# Substitutions in a minibinder against a YchJ family protein

Our target was a YchJ family protein from Actinomycetes, or possibly one domain of it.

Target sequence: MSHPTDPCPCGSGATLEQCCGPIIDGTRAAATAEELMRSRYSAFAVLRTDPGAHAHLLRSHHPRTRPESVRAVPGLEWSGLEVVETTGGHMGDETGTVTFRAHWRATIDGRTGVQTEQSRFERRGGRWVYTDGDVTEG

Starting minibinder: GYHFFNREGFYEMLRLFKEALFDQIESLGLNSDEDIRRFLRKYREDLRELLDAFPNPDEFIKAVGIKTPFQKRIFRLILEEVRR

Here is the predicted structure of the unmutated complex.
Amino acid sequence: MSHPTDPCPCGSGATLEQCCGPIIDGTRAAATAEELMRSRYSAFAVLRTDPGAHAHLLRSHHPRTRPESVRAVPGLEWSGLEVVETTGGHMGDETGTVTFRAHWRATIDGRTGVQTEQSRFERRGGRWVYTDGDVTEG
Amino acid sequence: GYHFFNREGFYEMLRLFKEALFDQIESLGLNSDEDIRRFLRKYREDLRELLDAFPNPDEFIKAVGIKTPFQKRIFRLILEEVRR
């Protein structure tokens, strides 16, 4: 498990316990689509070491599109997150999108890259959930 | 199947992992089965985990695009190493 005082993987500048940690462990609901997206990124980044991350990823994924399970990609590490744009997704909204760039590194040969996604979110029972997204490499 | 952020993203990262592995084998000049096996052994658990994400090897081959005789040879060695 990542230590609560470690920097949050999402790059907000806060510690895990001050940022994504409570959302991942379920003690606080994400207030906006961006907060949910950041918490999902952090969960993926710590998926191998944080037992709560898997549950958070399934719970925060809309049932219509939810996978049976979630796995980390072997040999790849997430190394940074940039939020590029948001549309809607505020506290008073019912839907929203977050476009972000997720930086990765291959442990086999050290090559790096960026995966860009425009992710879509909606409220379900008063909570933000991820539905799907459009992914491009670069 | 398994997902990263979504299915499309997972398959893209899978292809990138395959490219990195095969590119490294070529750049290191690994030509004999023994040298390739020694290299693959370092990633045995990663490779096992990756293959376990698919119901069978044919689905893996389709997802990553194993096509050339060289790639098929490497894949055979991967299967042998994972099953040890």
């Amino acid at each position: 498990m990542s230590h609560p005082t470690d920097p949050c993987p999402c790059g907000s500048g806060a510690t895990l316990e001050q940022c994504c940690g409570p959302i991942i462990d379920g003690t606080r609901a994400a207030a906006t689509a961006e907060e949910l997206m950041r918490s999902r990124y952090s969960a993926f980044a710590v998926l191998r070491t944080d037992p709560g991350a898997h549950a958070h990823l399934l719970r925060s994924h809309h049932p219509r599109t939810r996978p049976e399970s979630v796995r980390a990609v072997p040999g790849l590490e997430w190394s940074g997150l940039e939020v590029v744009e948001t549309t809607g997704g505020h506290m008073g909204d019912e839907t929203g999108t977050v476009t972000f760039r997720a930086h990765w590194r291959a442990t086999i040969d050290g090559r790096t890259g960026v995966q860009t996604e425009q992710s879509r979110f909606e409220r379900r029972g008063g909570r933000w959930v991820y539905t799907d997204g459009d992914v491009t490499e670069g | 199947g398994y997902h990263f952020f979504n299915r499309e993203g997972f398959y893209e990262m899978l292809r990138l992992f395959k490219e990195a592995l095969f590119d490294q084998i070529e750049s290191l000049g690994l030509n004999s089965d023994e040298d390739i096996r020694r290299f693959l052994r370092k990633y045995r658990e990663d490779l096992r985990e990756l293959l376990d994400a698919f119901p069978n090897p044919d689905e893996f081959i389709k997802a990553v695009g194993i096509k050339t005789p060289f790639q098929k040879r490497i894949f055979r060695l991967i299967l042998e190493e994972v099953r040890r």

Every structure and binding outcome here came from computation, with no experimental measurement behind it.

## Design 1: L16A

We begin in the binder's first helix, where L16 lay against the target's W104 and E137. Shortening it to alanine was predicted to strengthen binding, and this design became the incumbent, the best so far.

A16 kept W104 and let go of E137, while the binder's F5 lost contacts with target Y41 and Y130. Perhaps a methyl group let the helix settle more comfortably against the broad tryptophan ring.

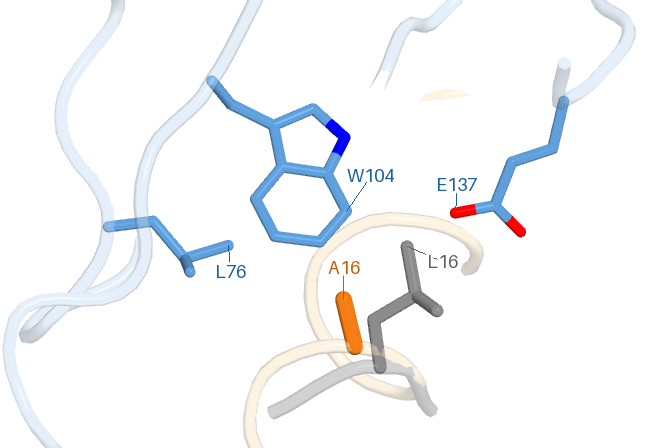
L16A near target L76, W104 and E137, with the old side chain gray, the new one orange and target residues blue. In every panel, a dashed line is a polar contact in that particular model; the discussion ignores those that don't recur across predictions.

## Design 2: E12D + D46L

Binder E12 sat near the like charge of target E137, and D46, in the second helix, rested on target P74. The pair was predicted to weaken binding, so the incumbent stayed.

D12 only grazed target V135, and L46 covered P74 and G75. Elsewhere, binder H3, F5 and F17 lost contacts with target A72, R40 and P74, respectively. Those losses may have outweighed the new nonpolar contact, though we cannot tell which substitution caused them.

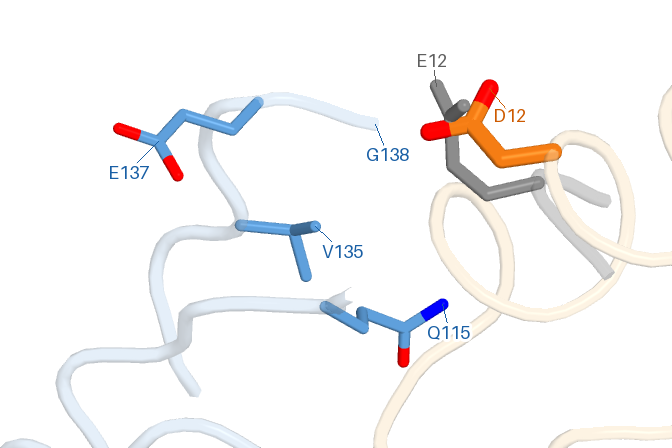
E12D with target Q115, V135, E137 and G138.

## Design 3: F4N

In the binder's opening loop, F4 nestled among target Y41, F44, W78, F100 and A102. Asparagine left predicted binding about the same and was not kept.

N4 merely brushed F44, W78 and Q115, and binder Y2 and H3 lost their hold on target R71 and A72. Apparently the phenylalanine contributed less than its aromatic surroundings suggested.

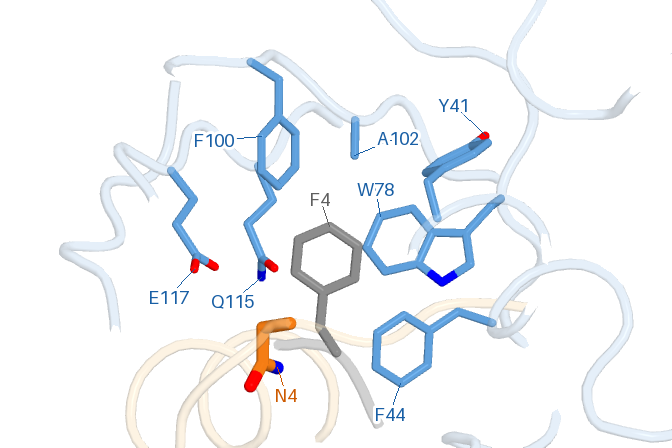
F4N among target Y41, F44, W78, F100 and Q115.

## Design 4: E8F + A16M

Both positions lay in the first helix, E8 against target V135 and A16 against target W104. Predicted binding weakened sharply, and the pair was dropped.

The binder could not be placed reliably, leaving no new contacts to read. Crowding by methionine would fit the earlier preference for alanine over leucine, but F8 could equally have been responsible.

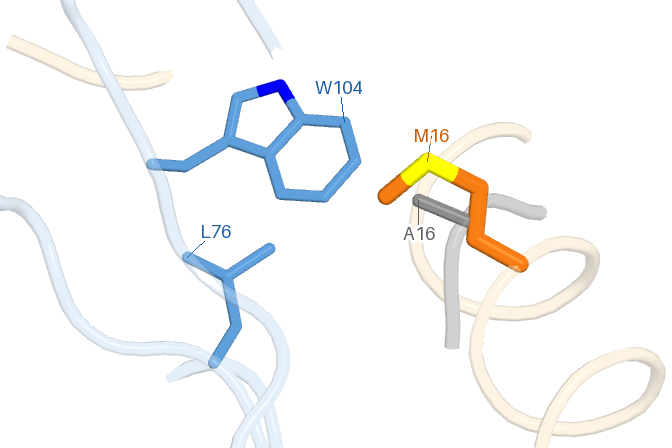
A16M beside target L76 and W104.

## Design 5: F4D + L14M + F17L + E19K

Binder F4 occupied the aromatic patch around target F44. Along the first helix, L14 touched target V73, F17 spanned P74, G75 and I108, and E19 skimmed R111. Together, the substitutions were predicted to weaken binding severely, and none was kept.

No dependable arrangement emerged. Plausible costs included a charge among aromatic rings, a smaller side chain at 17 and a lysine near an arginine.

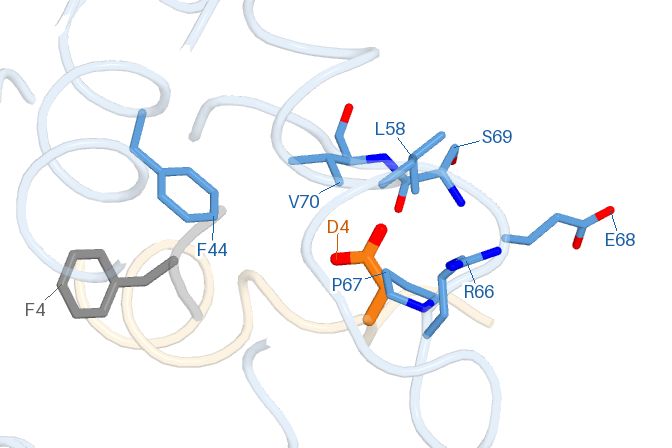
F4D with the variant laid onto the earlier design's pose, near target F44, L58 and R66 through V70.

## Design 6: G1Q

The binder's first residue, G1, just reached target S69. Glutamine made no appreciable difference to predicted binding, and the incumbent remained.

Q1 lightly touched S69 and R71, while binder Y2 lost a backbone hydrogen bond and F5 gained one. The chain's tip was probably too loosely engaged to matter much.

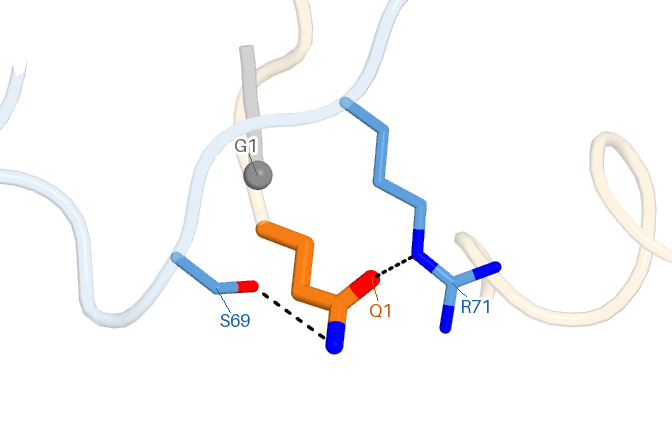
G1Q beside target S69 and R71.

## Design 7: E12L + A20S

Binder E12 again faced the negative charge of target E137, while A20 leaned on target R111. Predicted binding held roughly level, so neither substitution went forward.

L12 met target V135, and S20 kept R111 while hydrogen-bonding to D109. Removing a repulsion and adding a hydrogen bond sounds attractive, but water may already have screened the charges and competed for that bond.

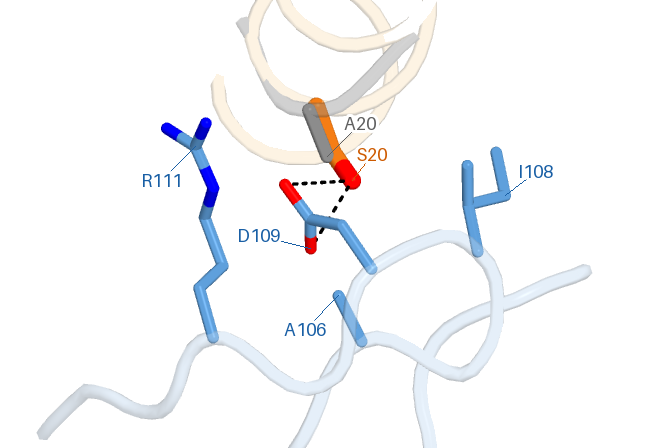
A20S with target A106, I108, D109 and R111.

## Design 8: E8K + M13L + E19D + D52E

Binder E8 touched target V135, and M13 sat among V73, L76, W78, W104 and Q115. E19 and D52 only skimmed target R111 and R71, respectively. This combination was predicted to strengthen binding and became the incumbent.

K8 hydrogen-bonded to the backbone of V135, and L13 kept the hydrophobic partners of methionine. D19 and E52 remained peripheral. The new bond could have helped, as could a less flexible side chain in the pocket, but no substitution was tested alone.

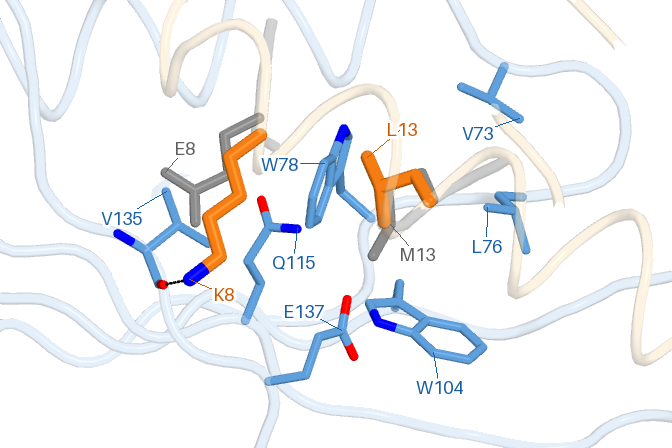
M13L and E8K with target V73, L76, W78, W104, Q115, V135 and E137.

## Design 9: F4N + Q24T

Binder F4 now contacted target Y41, F44 and F100, while Q24, in the first helix, touched I108. The prediction was for stronger binding, and both substitutions entered the incumbent.

N4 retained F44, T24 retained I108, and binder Y2 and H3 gained contacts with target R71 and P67. Threonine's methyl group may have suited the isoleucine. F4N alone had been neutral, but on a different background, so the credit remained uncertain.

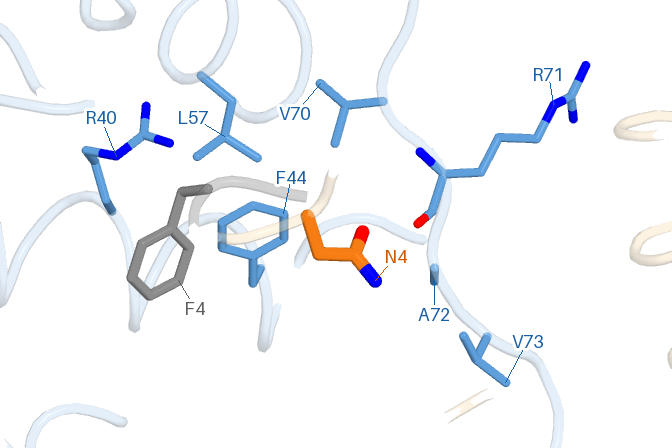
F4N with target R40, F44, L57 and V70 through V73.

## Design 10: R41A

Binder R41, in the second helix, had no consistent partner on the target. With alanine, predicted binding was essentially unchanged, and the incumbent stood.

A41 found no partner either, as we might expect of a position away from the interface.

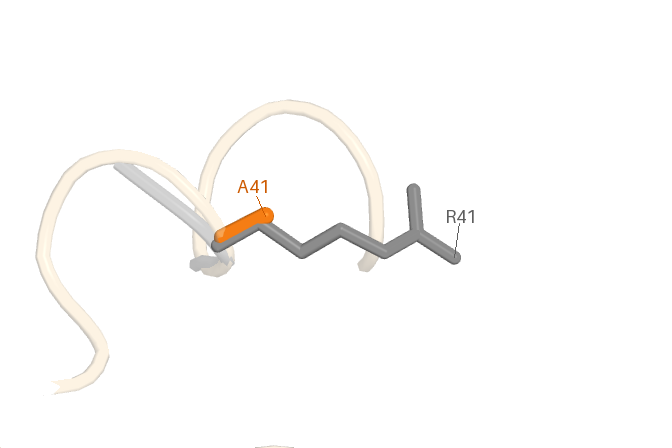
R41A, with no target residue close enough to be drawn.

## Design 11: N4E + F17R + D19Q + L21V

Binder N4 touched target F44, and D19 grazed R111. F17 covered V73, P74, G75 and I108, sharing that last partner with binder L21. Predicted binding was far weaker, and the set was discarded.

The complex had no trustworthy geometry. Arginine at 17 would have brought charge to a nonpolar surface, and valine at 21 would have had less reach, though neither effect was isolated.

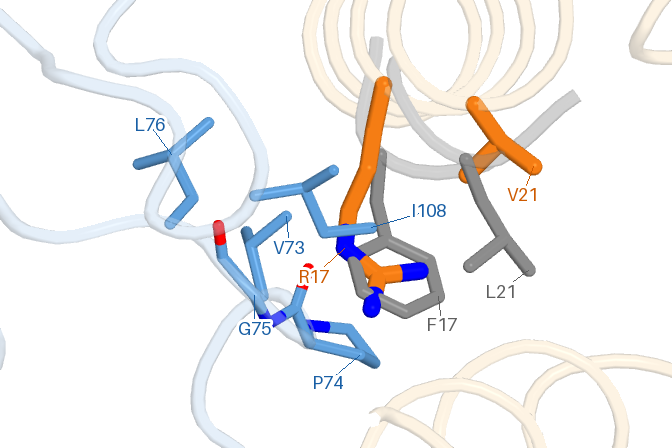
F17R and L21V near target V73, P74, G75, L76 and I108.

## Design 12: H3M + D46W

In the binder's opening loop, H3 rested on target P67. D46 touched target P74 and formed a salt bridge with R48. These substitutions were predicted to strengthen binding, giving us a new incumbent.

M3 only brushed P67 and S69. W46 gave up the salt bridge but lay across P74 and G75, and binder L50 gained target V73. A flat ring can cover proline and glycine well, which may have helped, although H3M came with it.

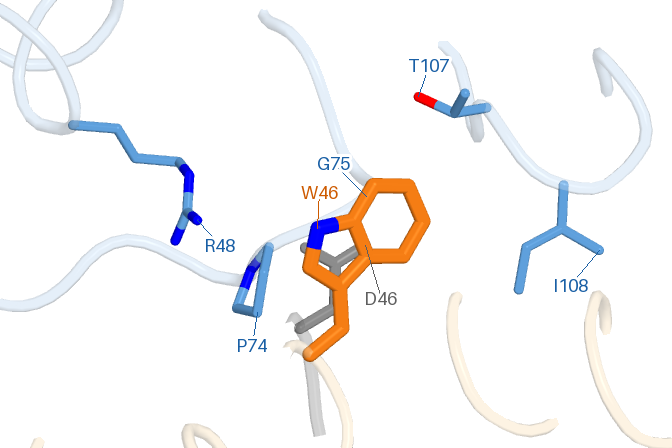
D46W with target R48, P74, G75, T107 and I108.

## Design 13: L21M

Binder L21 pressed against target I108 from the first helix. This single substitution was predicted to weaken binding greatly and was not retained.

M21 still touched I108, so the contacts did not explain the drop. Leucine's branched shape may have mattered, either against the target or within the binder's own fold.

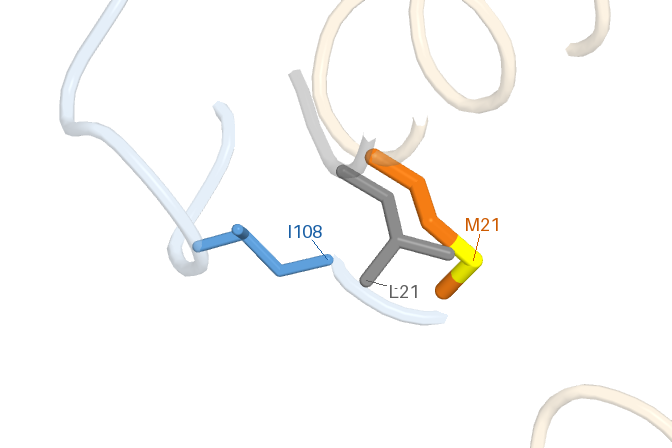
L21M beside target I108.

## Design 14: N6T + W46D

Binder N6, in the opening loop, hydrogen-bonded to target E117, and W46 covered P74 and G75. Predicted binding hardly moved, and we stayed with the incumbent.

T6 traded the hydrogen bond for contacts with target G133 and V135. D46 touched P74 and recovered its salt bridge with R48, while binder E12 lost a hydrogen bond to target Q115. Gains and losses may have balanced. Tryptophan, at least, was not indispensable.

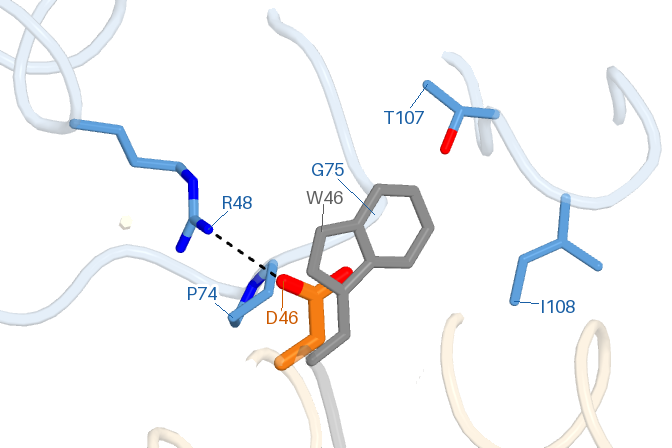
W46D near target R48, P74, G75, T107 and I108.

## Design 15: Y2P + W46D

Binder Y2 made glancing contact with target R71, and W46 again lay over P74 and G75. Weaker binding was predicted, leaving the incumbent in place.

P2 grazed target S69, and D46 touched P74 without the salt bridge. Losing the ring with nothing in return could explain the decline, as could proline's restriction of the loop.

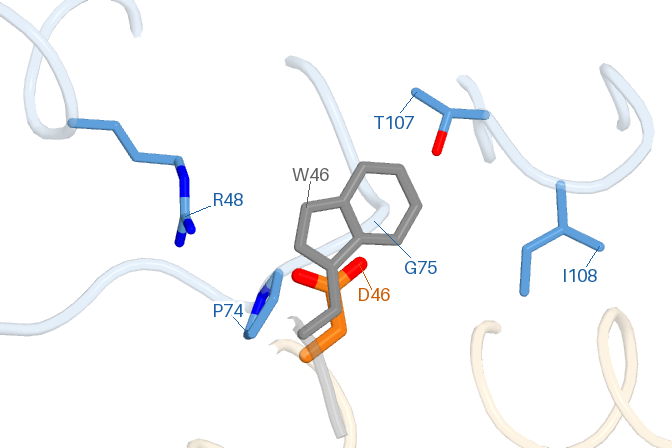
W46D alongside target R48, P74, G75, T107 and I108.

## Design 16: G1D + M3W + L13V + E49Q

Binder G1 and M3 both brushed target S69, and M3 also reached P67. L13 filled the pocket of V73, L76, W78, W104 and Q115. E49, in the second helix, touched P74 and formed a salt bridge with R48. A large loss of binding was predicted, and the design was set aside.

D1 approached the like charge of target E68, and W3 lay along R71, A72 and V73. V13 retained only L76, and Q49 lost the salt bridge. Binder E52 gained one with R71, but F17 and T24 both left I108. An underfilled pocket and a shifted helix probably outweighed the gains.

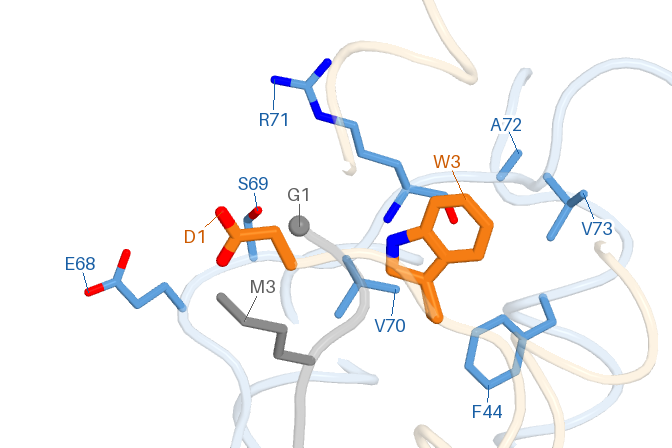
M3W and G1D with the old binder laid onto the new pose, near target F44 and E68 through V73.

## Design 17: N4L + F17L + L21Y + L50K

Binder N4 by now had no regular target partner. F17 contacted target V73, P74, L76 and I108, L21 met I108, and L50, in the second helix, covered V73 and P74. The set was predicted to weaken binding drastically, and the incumbent held.

No reliable binding geometry was found. Shrinking 17, enlarging 21 and charging 50 could each have disturbed the same hydrophobic face.

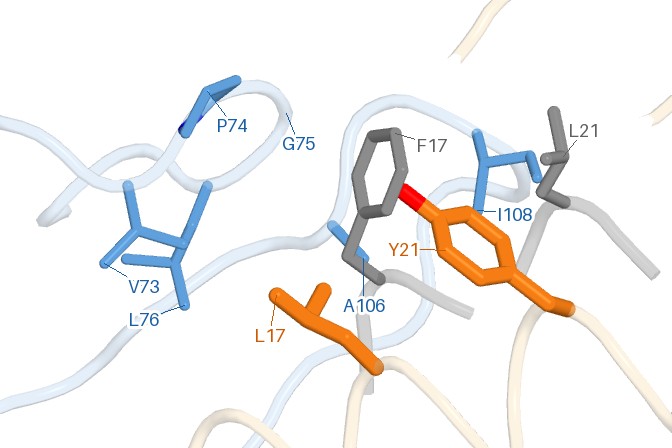
F17L and L21Y with target V73 through L76, A106 and I108.

## Design 18: F10W + L13N

In the first helix, binder F10 touched target V73, and L13 occupied the pocket lined by V73, L76, W78, W104 and Q115. Predicted binding weakened, and the pair was not adopted.

W10 kept V73 and added R71. N13 hydrogen-bonded to Q115 but lost W104, while binder N6 and E12 lost their hydrogen bonds to target E117 and Q115. Burying an amide in a greasy pocket was a likely cost, though W10 may have contributed.

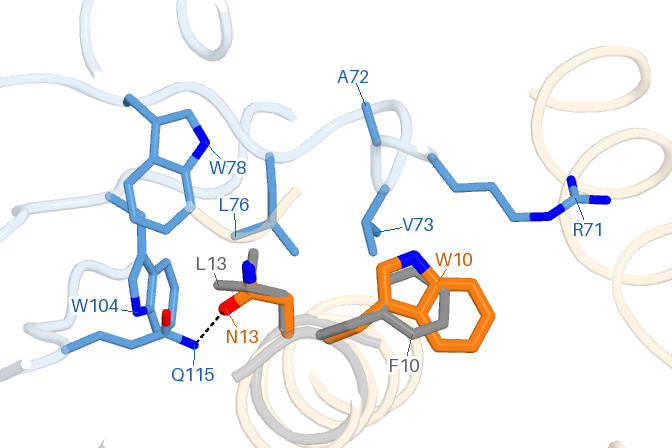
L13N and F10W with target R71, A72, V73, L76, W78, W104 and Q115.

## The overall best design

The best was design 12, which carried H3M + F4N + E8K + M13L + L16A + E19D + Q24T + D46W + D52E. Its interface was modelled with confidence, and it was predicted to bind far more strongly than the starting minibinder.

Final sequence: GYMNFNRKGFYELLRAFKDALFDTIESLGLNSDEDIRRFLRKYREWLRELLEAFPNPDEFIKAVGIKTPFQKRIFRLILEEVRR

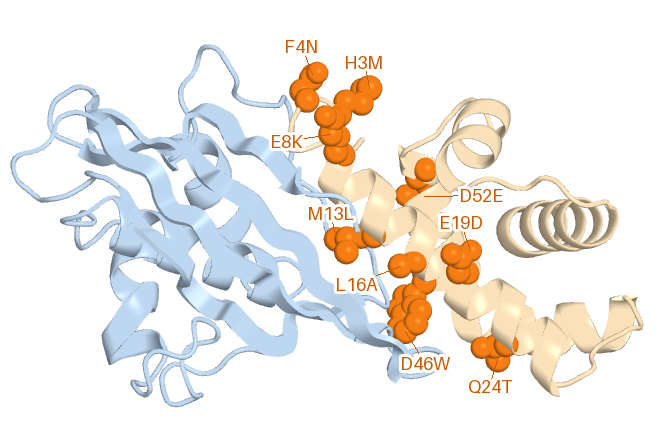
The whole final complex, with the target pale blue, the binder pale orange and side chains that differ from the start as orange spheres.

## What this target wants from a binder

The predictions favored a closely fitted hydrophobic face. Leucine at binder position 13 suited the target pocket of V73, L76, W78 and W104, with a small alanine at 16 against W104. Binder F17 bridged the target's V73–L76 stretch and I108, and L21 met I108. F10 and L50 added cover over target V73, and tryptophan at 46 suited P74 and G75, although aspartate could serve in a design that paired it with R48.

Around that face, the final model placed binder F5 against target R40 and F44, and T24 and Y43 against I108. It had hydrogen bonds from binder N6 to target E117 and from G9 and E12 to Q115, plus salt bridges from binder D23 to R111 and E49 to R48. Most of these were never tested individually. Binder positions 1 and 41 tolerated the substitutions tried alone, and 4 did not need an aromatic ring.

The clearest predicted warnings were methionine at 21 and the bulkier leucine at 16. From combined substitutions only, the predictions also argued against a smaller or polar residue at 13, replacing F17, and a charge at 50. Extra hydrogen bonds brought no dependable predicted gain, so the shape of the hydrophobic face appeared to deserve attention first.